# Antibody mutants against a Sinomonas HPt domain-containing protein

The target is an HPt domain-containing protein from Sinomonas.

Target sequence: MTVSEGDHKHPPPGSPLLDPRVLRELAEDVGAPAAASFAREFAGMWPRRRTALARALAHDDADGAMEAVLSMRVSSAMVGARRLEELAAQLETSLRTRGLAGAAPYVEDVEHCGEETAHVLSAQSESGHHPW

Starting Fv, with VH and VL each numbered sequentially: VH: QITLKESGPTLVKPTQTLTLTCTFSGFSLNTVLVSISWIRQPPGKALEWLALIYAKGGKYNNPSLKSRLTVTKDTSKNQVVLTMTNMDPVDTATYYCARSVDPTEDHYWGQGTLVTVSS VL: DIQMTQSPSSLSTSVGDRVTITCRASQGIDDALAWYQQKPGKAPKLLIYEASKLRSGVASRFSGSGSGTDFTFTISSLQPEDVATYFCQQLLSYPYTFGQGTKLEIK

Every structure and outcome here reflects a computational prediction of the interface, and none is a laboratory measurement.

## The target's charged helices

Q: VH Tyr60Asn replaces a ring resting on target Glu111 and Glu115. How is predicted binding affected?

A: Negatively, so the starting design remains the current lead. The mutant cannot be placed reliably, perhaps because asparagine is too small to cover those side chains.

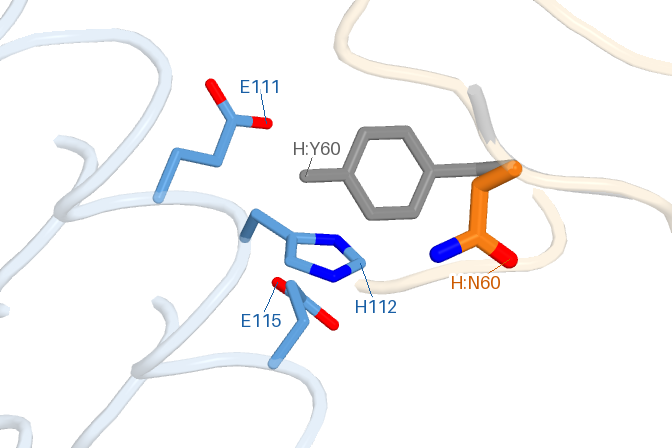
VH Tyr60Asn is overlaid on the earlier pose, with the old side chain gray, the new one orange, and target Glu111, His112 and Glu115 blue. These views use one predicted model apiece and draw its polar contacts as dashes; the description keeps to bonds found in a majority of the models.

Q: VL Asp31Gly + VL Glu50Asp alters two salt bridges to target Arg55. Is it an upgrade?

A: No, a predicted downgrade, with an uncertain pose. Removing one acid and shortening the other probably leaves the arginine poorly paired.

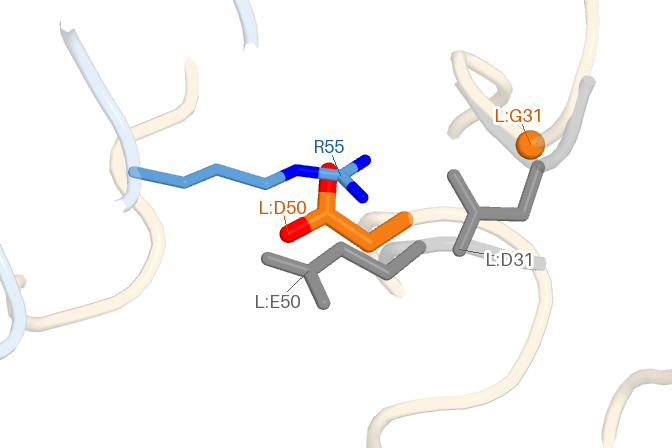
VL Asp31Gly + VL Glu50Asp is overlaid on the earlier pose beside target Arg55.

Q: In VH Asp102Ser + VL Asp30Asn, the first aspartate grazes target Ala54 and the second salt-bridges target Arg48. Does the modelled complex tighten or loosen?

A: It loosens, and no dependable pose emerges. Losing two negative charges near an arginine-rich surface is a plausible cause.

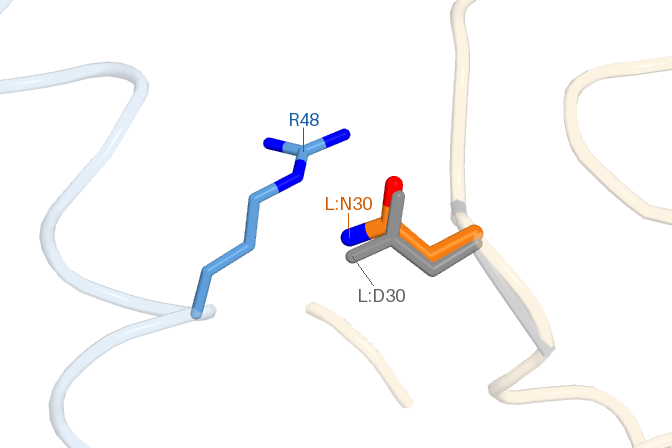
VL Asp30Asn is overlaid on the earlier pose beside target Arg48.

Q: VL Leu92Val + VL Tyr96Ile changes a leucine lying against target Pro47 and Arg48, and a tyrosine hydrogen-bonded to target Arg50. How is predicted binding affected?

A: Negatively. The pose is unresolved, though the shorter valine may fall short of the surface that leucine covers.

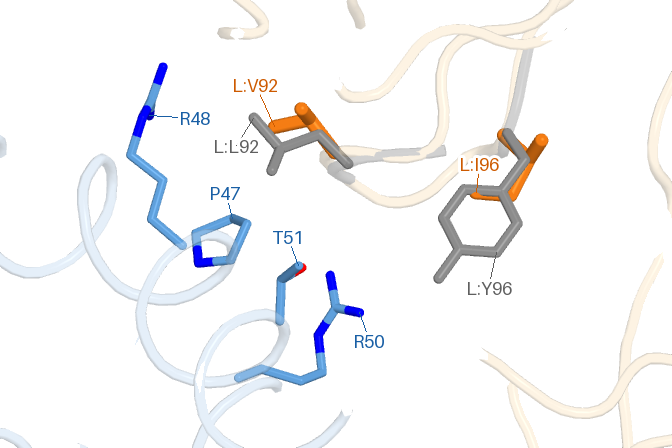
VL Leu92Val + VL Tyr96Ile is overlaid on the earlier pose near target Pro47, Arg48 and Arg50.

## The glutamate patch and its surroundings

Q: VH Tyr54Arg + VL Tyr94Arg replaces two tyrosines that hydrogen-bond to target Glu111 and touch Glu108 and Glu115, respectively. Is it an upgrade?

A: Yes, a large predicted upgrade, and it becomes the current lead. VH Arg54 salt-bridges target Glu111, and VL Arg94 salt-bridges target Glu115. Matching the acidic patch apparently outweighs bringing VL Arg94 near target Arg50, though neither mutation can be credited alone.

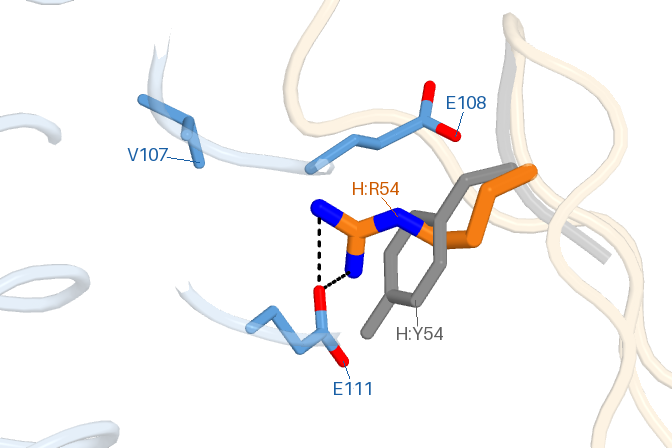
VH Tyr54Arg is shown with target Val107, Glu108 and Glu111.

Q: VH Asn30Gln + VL Arg94Ser changes an asparagine brushing target Glu5 and the arginine paired with target Glu115. Does the modelled complex tighten or loosen?

A: It loosens greatly, leaving no trustworthy pose. Serine cannot make the salt bridge, which likely contributes.

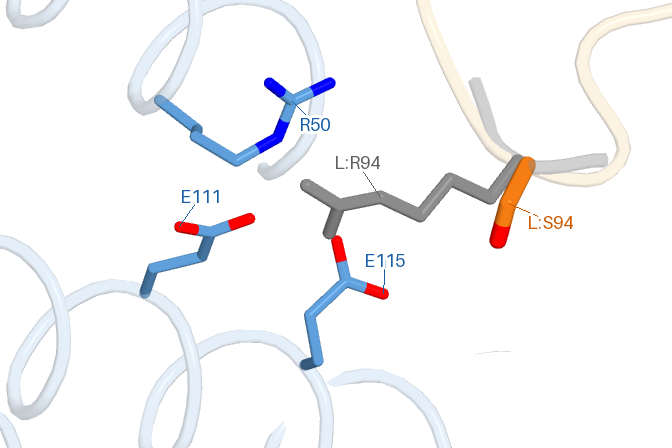
VL Arg94Ser is overlaid on the earlier pose near target Arg50, Glu111 and Glu115.

Q: VH Asn30Tyr + VL Leu91Phe enlarges residues that skim target Glu5 and Arg50, respectively. How is predicted binding affected?

A: Negatively. The new rings only graze target Thr2 and Arg50, and these contacts do not explain the decline.

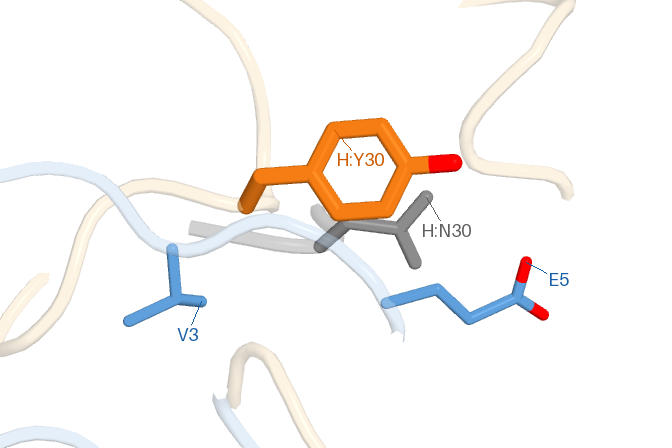
VH Asn30Tyr is shown with target Val3 and Glu5.

Q: VH Tyr60Asn returns, now in the current lead, where the ring leans on target Glu115. Is it an upgrade here?

A: No, a large predicted downgrade. Asparagine keeps no consistent target contact, suggesting that this position needs the ring's reach.

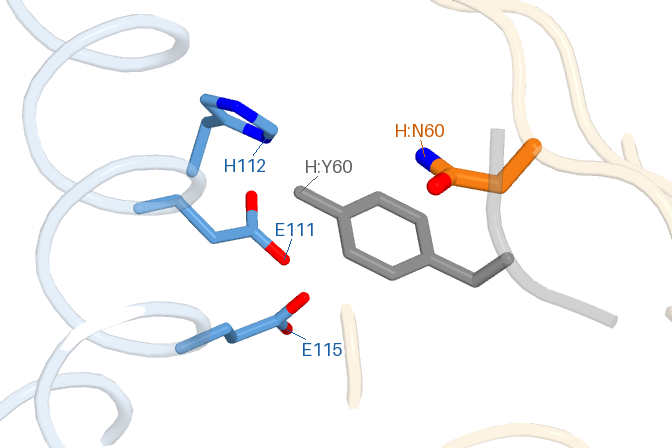
VH Tyr60Asn is shown with target Glu111, His112 and Glu115.

Q: In VH Leu33Trp + VL Glu50Asp, the leucine just reaches target Val107, while the glutamate lies against target Arg55 in a salt bridge. Does the modelled complex tighten or loosen?

A: It loosens greatly. Tryptophan contacts target Leu57 and Val107, and aspartate keeps the bridge but loses the packing. The bulky ring may fit poorly, or the shorter acid, present in two losing mutants, may be responsible.

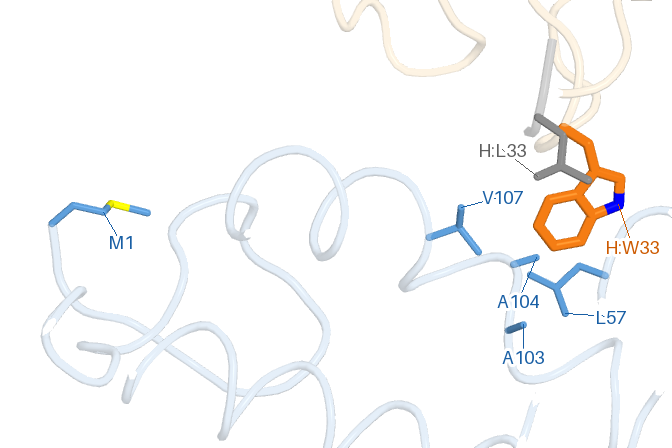
VH Leu33Trp is shown with target Leu57, Ala104 and Val107.

## CDR-H2 along the acidic helix

Q: VH Gly58Tyr adds a side chain where glycine scarcely meets target Glu108. How is predicted binding affected?

A: Positively, and this mutant becomes the current lead. Tyrosine lies across target Glu108, Asp109 and His112 and hydrogen-bonds to Asp109, while other VH residues gain contacts with target Val3 and His112. The ring probably fills unused space along the helix.

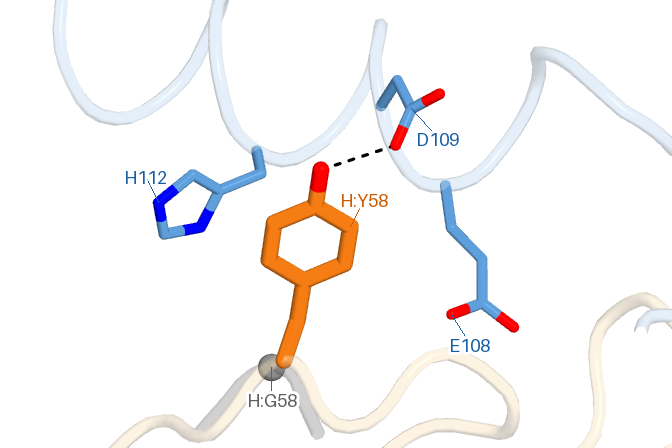
VH Gly58Tyr is shown with target Glu108, Asp109 and His112.

Q: VH Ala55Ser + VH Tyr60Phe changes an alanine whose backbone hydrogen-bonds to target Glu108, and a tyrosine that hydrogen-bonds to target His112 and touches Glu115. Is it an upgrade?

A: No, more of a predicted sidegrade, so it is not kept. Serine adds a hydrogen bond to target Glu108, but contacts with target His112, Met1 and Val3 are lost. Phenylalanine still covers target Glu115, suggesting that the ring matters more than its hydroxyl.

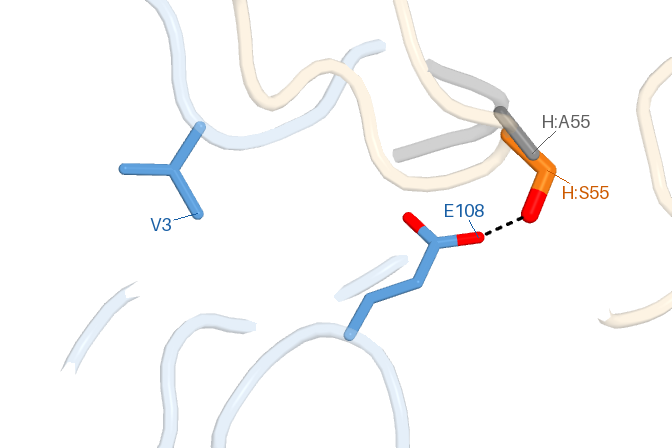
VH Ala55Ser is shown with target Val3 and Glu108.

## CDR-H3, CDR-L3 and neighbouring loops

Q: VH Pro103Asp + VL Asp30Glu replaces a proline against target Ala54 and Arg55, and an acid paired with target Arg48. Does the modelled complex tighten or loosen?

A: Neither, and the current lead stays. Glutamate preserves the pairing, while the new aspartate salt-bridges target Arg55, a gain perhaps offset by losing proline's packing.

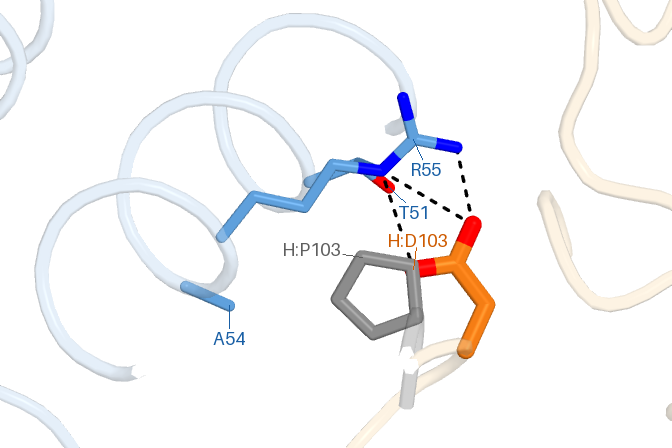
VH Pro103Asp is shown with target Thr51, Ala54 and Arg55.

Q: VL Tyr96Val removes a ring that now only brushes target Arg50. How is predicted binding affected?

A: It isn't, really, and the mutation is not kept. Valine makes no lasting target contact, so this tyrosine seems to contribute little in the current lead.

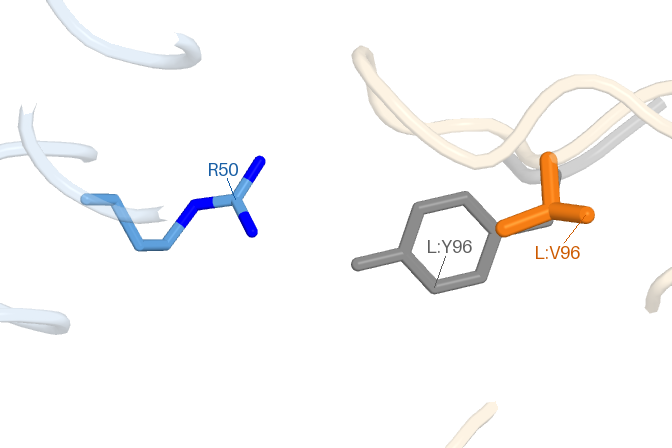
VL Tyr96Val is shown with target Arg50.

Q: VH Arg54His + VL Arg94Glu replaces the arginines paired with target Glu111 and Glu115. Is it an upgrade?

A: No, a steep predicted downgrade, without a reliable pose. Histidine is mostly neutral and glutamate is negative, so attraction to the acidic patch probably gives way to repulsion.

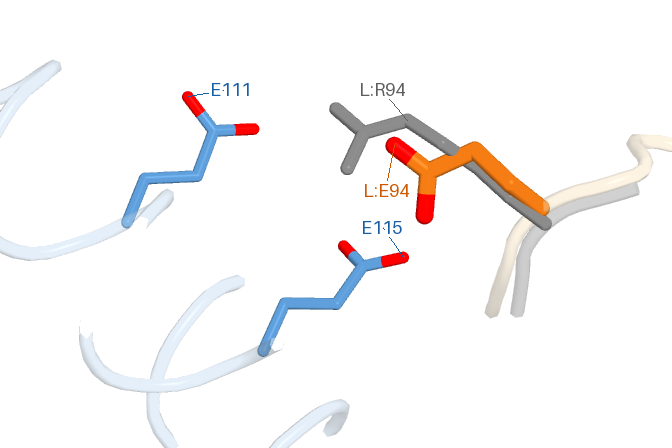
VL Arg94Glu is overlaid on the earlier pose near target Glu111 and Glu115.

Q: VH Pro103Met + VL Ala32Val changes the proline on target Ala54 and Arg55, and an alanine with no regular target contact. Does the modelled complex tighten or loosen?

A: It tightens, and both mutations enter the current lead. Methionine keeps proline's contacts and adds target Thr51, while valine lightly touches target Thr51 and Arg55. Broader nonpolar packing by the pair may explain the gain.

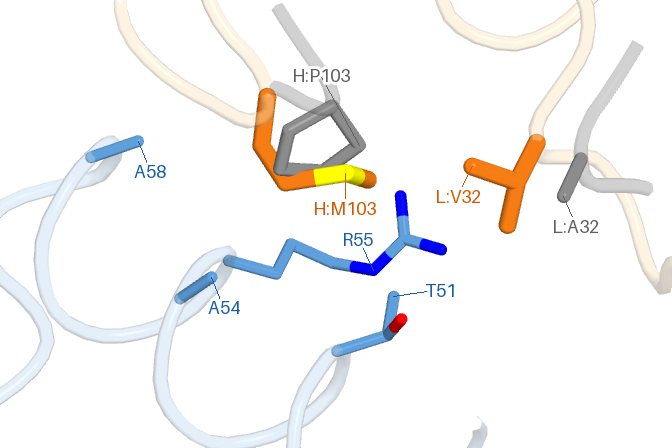
VH Pro103Met + VL Ala32Val is shown with target Thr51, Ala54, Arg55 and Ala58.

Q: In VH Val32Pro + VH Lys56Arg, the valine touches target Met1, Thr2 and Ala104, and the lysine contacts target His8, Pro105 and Glu108 and salt-bridges Asp109. How is predicted binding affected?

A: Hardly at all, so the current lead stands. Proline retains only target Ala104, and arginine keeps all of lysine's partners except target His8. Contacts near the target's N-terminus may count for little.

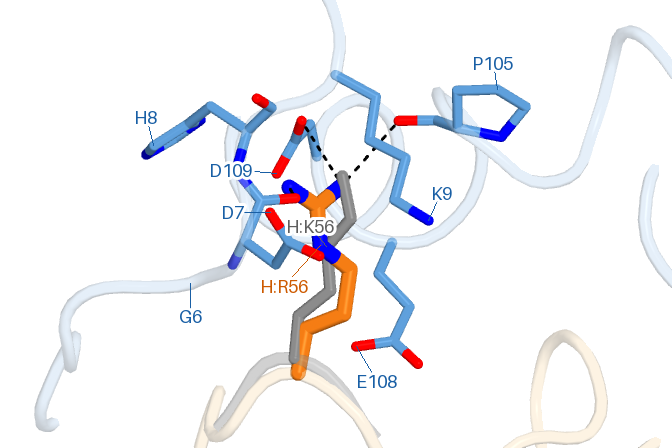
VH Lys56Arg is shown with target His8, Pro105, Glu108 and Asp109.

Q: VH Tyr58Asn + VL Arg94Tyr replaces the ring on target Glu108, Asp109 and His112, and the arginine now bridging target Glu111 and Glu115. Is it an upgrade?

A: No, a large predicted downgrade. The antibody adopts a different pose, with asparagine hydrogen-bonding to the backbone of target Glu28 and tyrosine meeting target Asp29 and Val30. Giving up two holds on the acidic helix likely makes the original site less favorable.

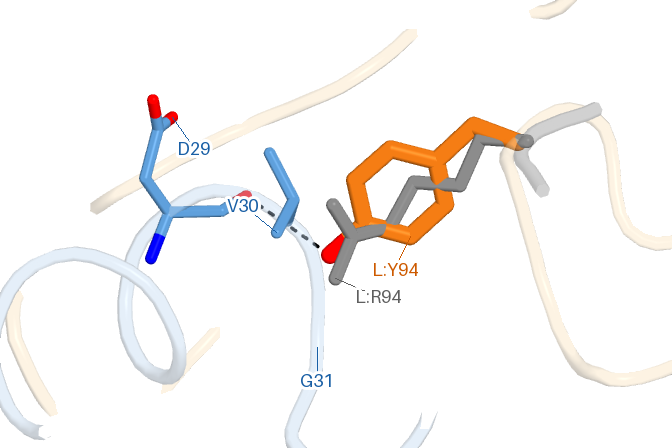
VL Arg94Tyr is shown near target Asp29, Val30 and Gly31, with the earlier binder overlaid on the new pose.

## The whole interface

The best design carries VH Tyr54Arg + VH Gly58Tyr + VH Pro103Met + VL Ala32Val + VL Tyr94Arg. Its interface is confidently modelled, and it is predicted to bind far better than the start.

Its sequence: VH: QITLKESGPTLVKPTQTLTLTCTFSGFSLNTVLVSISWIRQPPGKALEWLALIRAKGYKYNNPSLKSRLTVTKDTSKNQVVLTMTNMDPVDTATYYCARSVDMTEDHYWGQGTLVTVSS VL: DIQMTQSPSSLSTSVGDRVTITCRASQGIDDVLAWYQQKPGKAPKLLIYEASKLRSGVASRFSGSGSGTDFTFTISSLQPEDVATYFCQQLLSRPYTFGQGTKLEIK

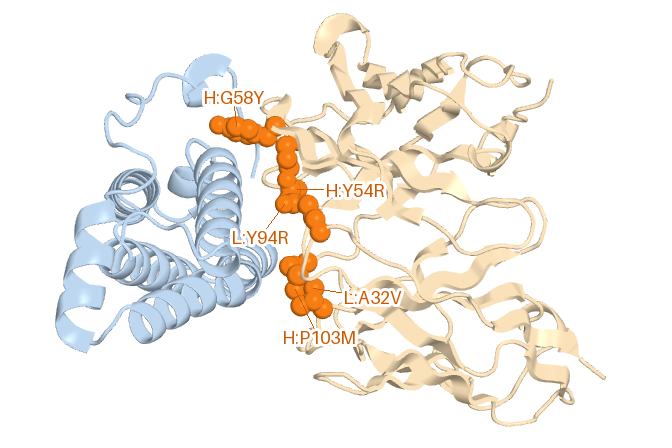
The final complex shows the target in pale blue and the binder in pale orange, with side chains that differ from the start as orange spheres.

The predictions favor a binder that matches two oppositely charged surfaces. Facing target Asp109, Glu111 and Glu115, they favor arginines at VH 54 and VL 94, with lysine or arginine at VH 56. Facing target Arg48 and Arg55, they favor acids: aspartate or glutamate at VL 30, aspartate at VL 31 and glutamate at VL 50. For packing, they favor aromatic rings at VH 58 and VH 60, and methionine at VH 103 together with valine at VL 32.

They disfavor removing or reversing those charges and shrinking those rings. Mutants with added aromatic bulk at VH 30, VH 33 or VL 91 also fare worse. Most of these preferences come from paired mutations, so the clearest evidence for individual side chains concerns the rings at VH 58 and VH 60.